How does an antibody grip a surface where greasy side chains lie among charges and exposed loop backbone? That was the problem at this site on a HIT family protein from Bacteroidota. Every structure here was modeled, so take each effect on binding as a prediction rather than a measurement.

The target was: MASIFTKIINGEIPSYKIAENDQYIAILDAFPLVEGHVLVIPKQEVDKIFDLDKETYSGLMDFAYDIAKAIEKAIPCLRVGVAVVGLEVPHVHVHLVPLNSMDDINFKNPKLQLDSTQMYVIAEKIKSSL

The starting antibody Fv was: VH: QVQLVQSGAEVKKPGASVKVSCKASGYPFTDLNIHWVRQAPGQGLEYMGWINPENGRTNYAQKFQGRVTMTRDTSISTVYMEVRRLRSDDTAVYYCATGFYFIDVWGQGTLVTVSS VL: DIVMTQSPSSLSASVGDRVTITCRASQNVEIWLHWYQHEPGKAPKLLIYAASRLQGGVTSRFSGSGSGTDFTLTISTLQPEDFATYYCLQQFSSPHTFGGGTKVDIK

Structure prediction before any mutation:
Amino acid sequence: MASIFTKIINGEIPSYKIAENDQYIAILDAFPLVEGHVLVIPKQEVDKIFDLDKETYSGLMDFAYDIAKAIEKAIPCLRVGVAVVGLEVPHVHVHLVPLNSMDDINFKNPKLQLDSTQMYVIAEKIKSSL
Amino acid sequence: QVQLVQSGAEVKKPGASVKVSCKASGYPFTDLNIHWVRQAPGQGLEYMGWINPENGRTNYAQKFQGRVTMTRDTSISTVYMEVRRLRSDDTAVYYCATGFYFIDVWGQGTLVTVSS
Amino acid sequence: DIVMTQSPSSLSASVGDRVTITCRASQNVEIWLHWYQHEPGKAPKLLIYAASRLQGGVTSRFSGSGSGTDFTLTISTLQPEDFATYYCLQQFSSPHTFGGGTKVDIK
């Protein structure tokens, strides 16, 4: 069965899209740790990041770099943290997390509860900084 | 704010068709799918299907395949849901609904009464 | 289609009671299970999304748990305004499907 990210990529589930090209997509995390928490995802459905071929892996990280620079401009933070975990969804995704403390990138923290208006504003701020 | 406003109540005879509109505002119209849900008197919520306004792609629950058509008009940010060959058991309140990852915004509902 | 089996179909409880409602999916829906409150004459209201996340503006008396196929909605301390019908919805696979509903009557 296709992953939830493949369903988002195919338009079955709408998302707060930041950017997209033929191979990659960037969306706001549905369960954000902080404002501006973004996922960068290859359109190819592969479970583990290191099972990607090197070309796809390198392109993924290049795409993530551009998105991280936009986040840093748009969202007040000390830096953008980068993490790959992948135990919950078997589809590669790179977390880009605006950080103001070490605890901001703790995946056991309660997730931020933002309404659709707040999420839309955040997405537009990041998109404007691309 | 994301808002959905539906057309008014309708009374139809068996065999007729009904077309309910759902006008969206507060977001770029093509960014969200529009879902349709109905509730007949004394029954639970019944999912009917969705339309993607960007490309017009639809998905219908099996029960409604062949009798329901969803369309959109992007120039006025409106989706339409049409039920053909109405029967008395199509009497229900029909809701449109939307949301990004999760369905969280609902129209006010449209009562469709099918009676001879 | 994924079948959502909700139980009980109805219950009666007193103000202050803890109420538990369950929903079982015929297939794995991961965490893409949502809970709605529905009162006659009103549109449905999202309470819990993604199995366990409390929607903004919803009282913390509501909580959700579960993943995969088994899910629970809990009302910790039933209040008079909780008199409604509750529905689970899976939004993992198209077509999306509701459970049959649980009507909560206050004694």

Binder residues carry H: or L: for the heavy or light chain and are numbered sequentially along each; target residues have no prefix. Each mutant was built on the best design so far, the template.

## H:W50S and L:Q91F

We begin with H:Trp50 in CDR-H2, which rested against Glu12, and L:Gln91 in CDR-L3, which grazed Ile13. Once H:W50S and L:Q91F were introduced, the antibody became a far weaker binder in the prediction. No reliable pose emerged. Losing the broad indole or crowding in a phenyl ring could each have been responsible.

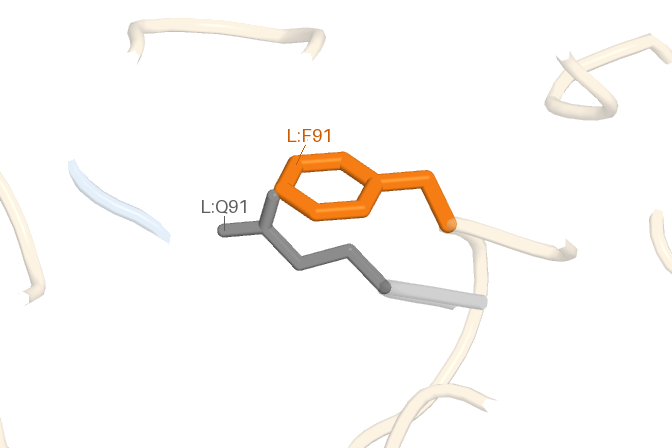
L:Q91F, with the old side chain gray and the new one orange; target residues, blue in other close-ups, are too distant to appear. The close-ups each come from a single predicted structure, whose polar contacts are dashed; only those that persist from model to model count as bonds in the text.

## H:Y101T and L:W32M

H:Tyr101 in CDR-H3 nestled among Ile8, Ser15, Tyr16, Ile27 and Ala30 and hydrogen-bonded to the Leu28 backbone. L:Trp32 in CDR-L1 covered Ile4 and Phe31. After H:Y101T and L:W32M, predicted binding deteriorated sharply, and the complex could not be modeled with confidence. Threonine probably lacked tyrosine's reach, and methionine offered no flat ring face.

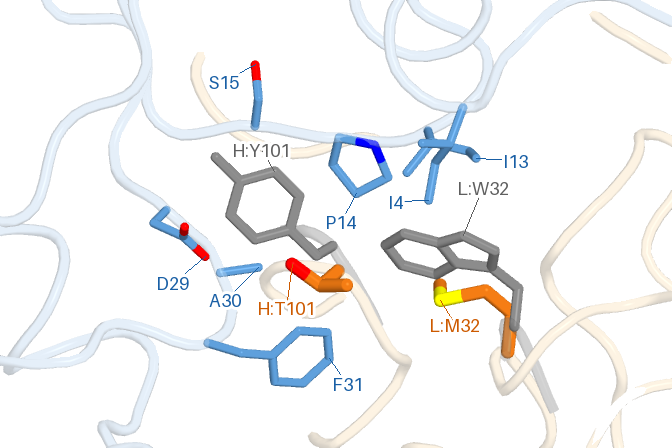
H:Y101T and L:W32M among target residues including Ile4, Ser15, Ala30 and Phe31.

## H:F100Y and L:H96R

H:Phe100 in CDR-H3 lay against Ser15 and Tyr16, while L:His96 in CDR-L3 just brushed Glu12. Computed binding strength for the mutant with H:F100Y and L:H96R seemed higher than for the template, so both substitutions were kept.

The tyrosine had the same partners, the arginine skimmed Glu12 and Ile13, and L:Ser94 lost a backbone hydrogen bond with Glu12. Those contacts hardly explained the gain, though a positive charge near Glu12 may have helped.

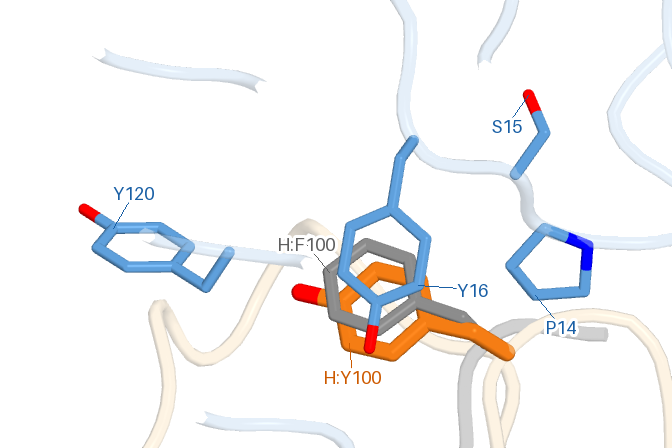
H:F100Y beside the target's Pro14, Ser15, Tyr16 and Tyr120.

## H:Y100T and H:Y101I

Both CDR-H3 tyrosines touched Ser15 and Tyr16, and H:Tyr101 now hydrogen-bonded to the backbone of Pro14, Tyr16 and Leu28. The mutant carrying H:Y100T and H:Y101I was predicted to engage the target far less strongly than the template did. Its placement was uncertain, but short, branched side chains presumably could not fill the space left by the rings.

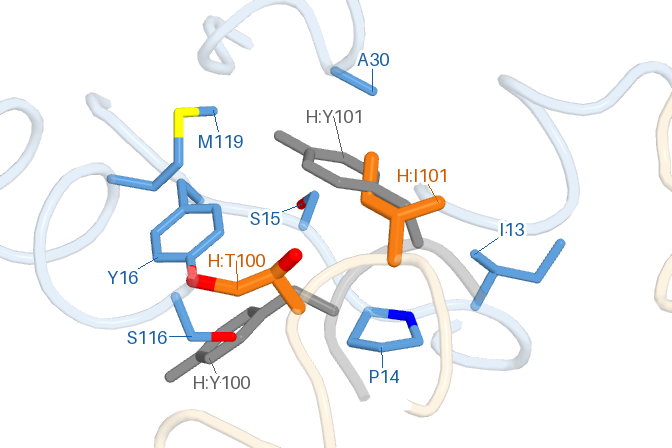
H:Y100T and H:Y101I with target residues including Pro14, Ser15, Tyr16 and Ala30.

## H:Y100V and L:Y49E

Here valine replaced H:Tyr100 over Ser15 and Tyr16, and glutamate replaced L:Tyr49, a framework residue touching Phe31. Predicted affinity decreased steeply relative to the template, with no trustworthy pose to inspect. Valine may have covered too little surface, or a carboxylate may have been unwelcome beside Phe31.

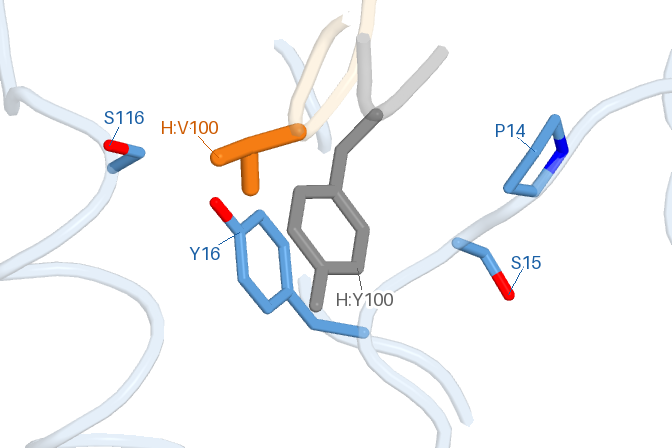
H:Y100V, laid onto the earlier design's pose, near the target's Pro14, Ser15, Tyr16 and Ser116.

## H:Y100W

What about a larger ring against Ser15 and Tyr16? Once H:Y100W was introduced alone, the antibody became a weaker predicted binder. Yet tryptophan kept both contacts, reached Ser116 and hydrogen-bonded to the Ser15 backbone. The contacts did not account for the loss; perhaps the bulkier ring strained the loop.

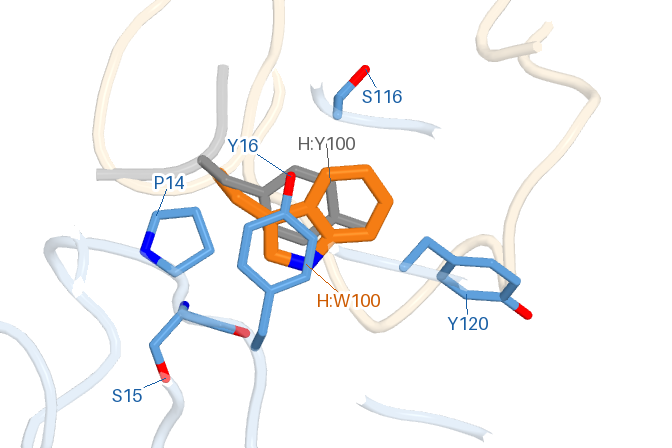
H:Y100W with the target's Pro14, Ser15, Tyr16, Ser116 and Tyr120.

## L:R53F

L:Arg53 in CDR-L2 leaned on Phe31 and Lys111, bringing its positive charge close to the lysine's. After L:R53F, modeled binding improved, and this mutant became the template.

Phenylalanine kept both partners, and H:Phe102 regained a contact with Phe31 seen in the starting design. The substitution likely relieved charge repulsion while offering a nonpolar face to the target's ring and the lysine's hydrocarbon stem.

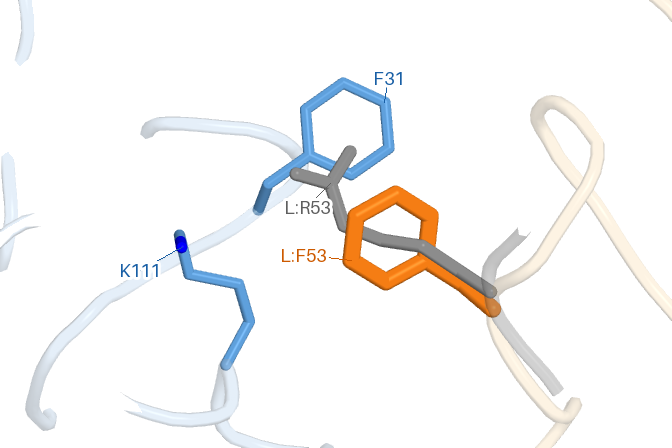
L:R53F next to the target's Phe31 and Lys111.

## H:E54K

H:Glu54 in CDR-H2 had no lasting contact with the target, and H:E54K reversed its charge. Predicted binding strength seemed about level with the template, which stayed in place. The new lysine approached the similarly charged Lys17, and L:Ser93 picked up a contact with Met1. Solvent may have screened the charges at this peripheral position.

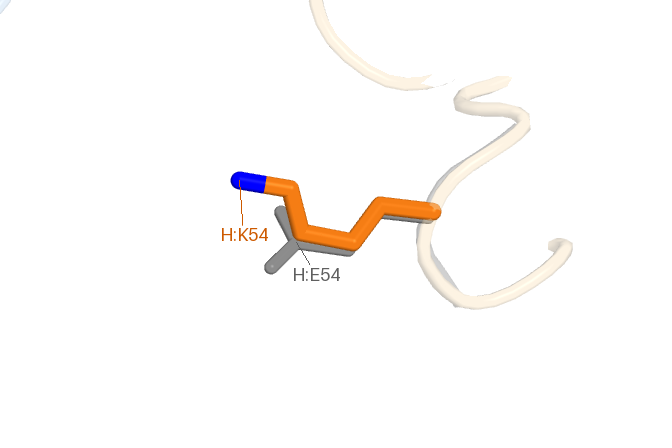
H:E54K, with no target residue near enough to be drawn.

## L:W32V and L:A50Y

This mutant shrank L:Trp32, which spanned Ile4 and Phe31, and enlarged L:Ala50 in CDR-L2, which also met Phe31. With L:W32V and L:A50Y, the antibody was expected to engage the target much less strongly than the template did. Modeling gave no dependable arrangement. Valine might have left a hollow, or tyrosine might have overfilled alanine's space.

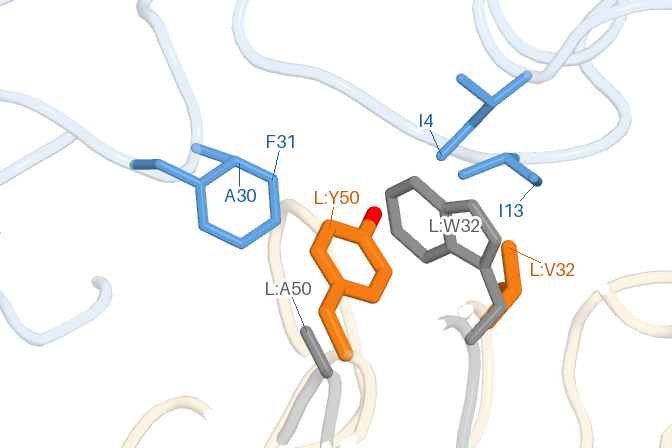
L:W32V and L:A50Y around the target's Ile4, Ile13, Ala30 and Phe31.

## H:P28F

H:Pro28 in CDR-H1 sat against Tyr120. With H:P28F on the binder, computed affinity decreased relative to the template. The phenylalanine found no stable partner. Proline's compact ring probably fitted Tyr120 better, and its rigidity may have helped shape the loop.

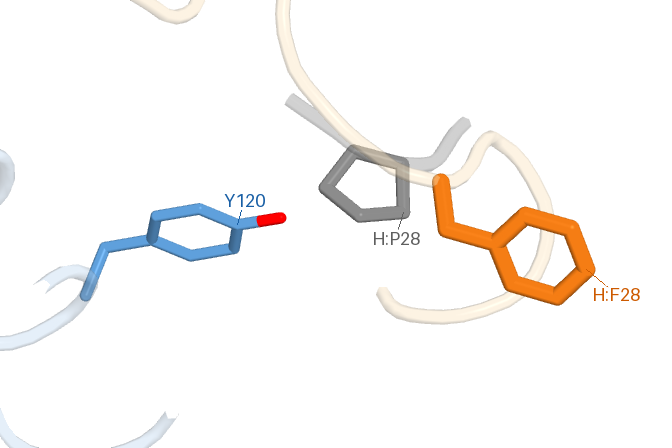
H:P28F near the target's Tyr120.

## H:Y100F and L:F53Y

H:Y100F removed a hydroxyl from the ring on Ser15 and Tyr16, while L:F53Y added one to the ring on Phe31 and Lys111. Once both were introduced, the antibody became a weaker binder in the model.

Both rings kept their partners, H:Phe100 added Pro14 and Tyr120, and H:Phe102 reached Ala30, so the contacts offered no clear cause. Hydroxyl placement apparently mattered, at one position or both.

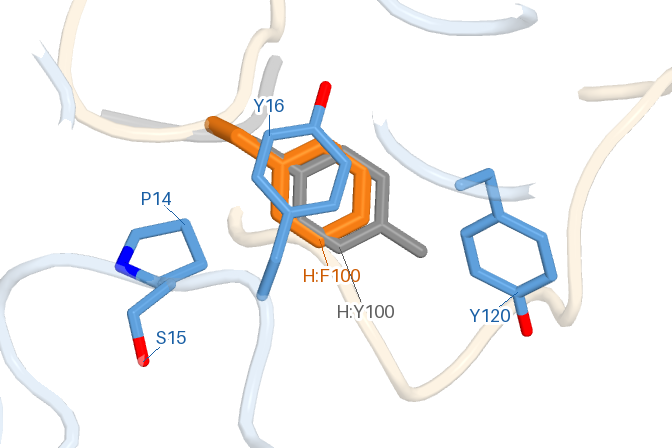
H:Y100F against the target's Pro14, Ser15, Tyr16 and Tyr120.

## H:L32Q and L:Q27V

H:Leu32 in CDR-H1 pressed on Pro14, whereas L:Gln27 in CDR-L1 had no regular target partner. After H:L32Q and L:Q27V, predicted binding deteriorated greatly, and no convincing complex was found. A polar amide against nonpolar Pro14 was the likelier cause, although neither substitution was tried alone.

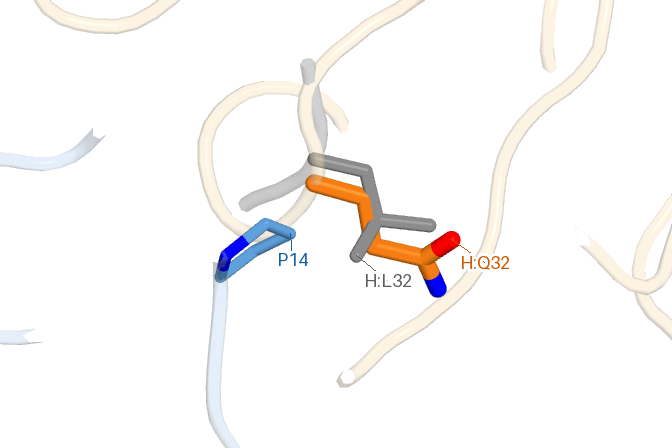
H:L32Q beside the target's Pro14.

## H:N52D and H:Y100F

H:Asn52 in CDR-H2 lightly touched Gly11, and H:Tyr100 still rested on Ser15 and Tyr16. Modeled binding strength with H:N52D and H:Y100F seemed far lower than for the template.

The aspartate still only grazed Gly11, while H:Phe100 added Pro14 and H:Phe102 added Ala30, leaving the drop unexplained by contacts. The new negative charge may have repelled Glu12, and the missing hydroxyl may also have contributed.

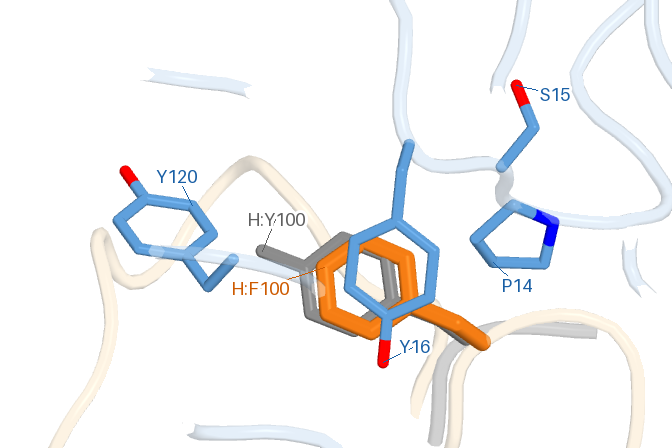
H:Y100F with the target's Pro14, Ser15, Tyr16 and Tyr120.

## H:F102W and L:Y49R

H:Phe102 in CDR-H3 and the framework's L:Tyr49 both bordered Phe31. The mutant with H:F102W and L:Y49R was predicted to engage the target more strongly than the template did, and it was kept.

Tryptophan covered Ala30 as well as Phe31, the arginine made no persistent contact, and L:Ile31 returned to Phe31. The broader indole plausibly made up for the lost tyrosine, but the gain belonged to the pair.

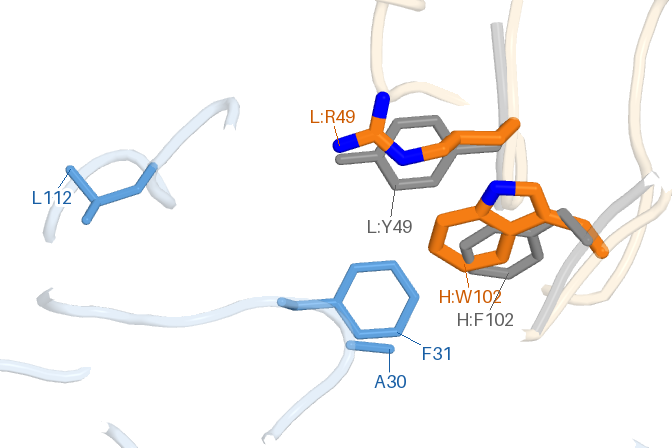
H:F102W and L:Y49R near the target's Ala30, Phe31 and Leu112.

## What the predictions favored

That mutant was the best overall, with a confidently modeled interface and far better predicted binding than the start. It carried H:F100Y, H:F102W, L:Y49R, L:R53F and L:H96R.

Its sequence was: VH: QVQLVQSGAEVKKPGASVKVSCKASGYPFTDLNIHWVRQAPGQGLEYMGWINPENGRTNYAQKFQGRVTMTRDTSISTVYMEVRRLRSDDTAVYYCATGYYWIDVWGQGTLVTVSS VL: DIVMTQSPSSLSASVGDRVTITCRASQNVEIWLHWYQHEPGKAPKLLIRAASFLQGGVTSRFSGSGSGTDFTLTISTLQPEDFATYYCLQQFSSPRTFGGGTKVDIK

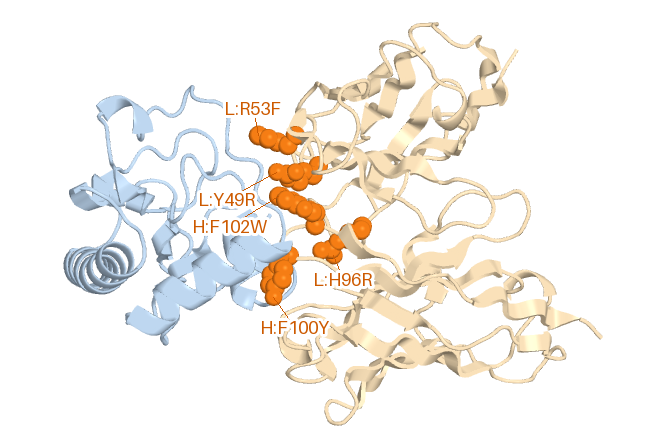
The whole final complex, with the target pale blue, the binder pale orange and side chains differing from the start as orange spheres.

So what did this target want? The predictions favored aromatic rings in CDR-H3: H:Tyr100 over Ser15 and Tyr16, and H:Tyr101 combining nonpolar packing with hydrogen bonds to the target's backbone. Around Phe31 they favored a hydrophobic enclosure of H:Trp102, L:Ile31, L:Trp32, the small L:Ala50 and L:Phe53. The clearest single gain came from replacing the positive charge beside Lys111 with a neutral ring.

Elsewhere, nonpolar H:Pro28 and H:Leu32 met Tyr120 and Pro14, and H:Trp50 lay against Glu12. Polar H:Asn33, H:Arg57 and L:Arg96 supplied hydrogen bonds to the backbone from Asn10 to Glu12.

The predictions argued against extra bulk at H:Pro28 or H:Tyr100. Less certainly, because the substitutions came in pairs, they also disfavored trading the CDRs' contact aromatics for smaller, nonaromatic side chains, making H:Leu32 polar, or putting acids at H:52 or L:49. And added contacts alone were no assurance of stronger predicted binding.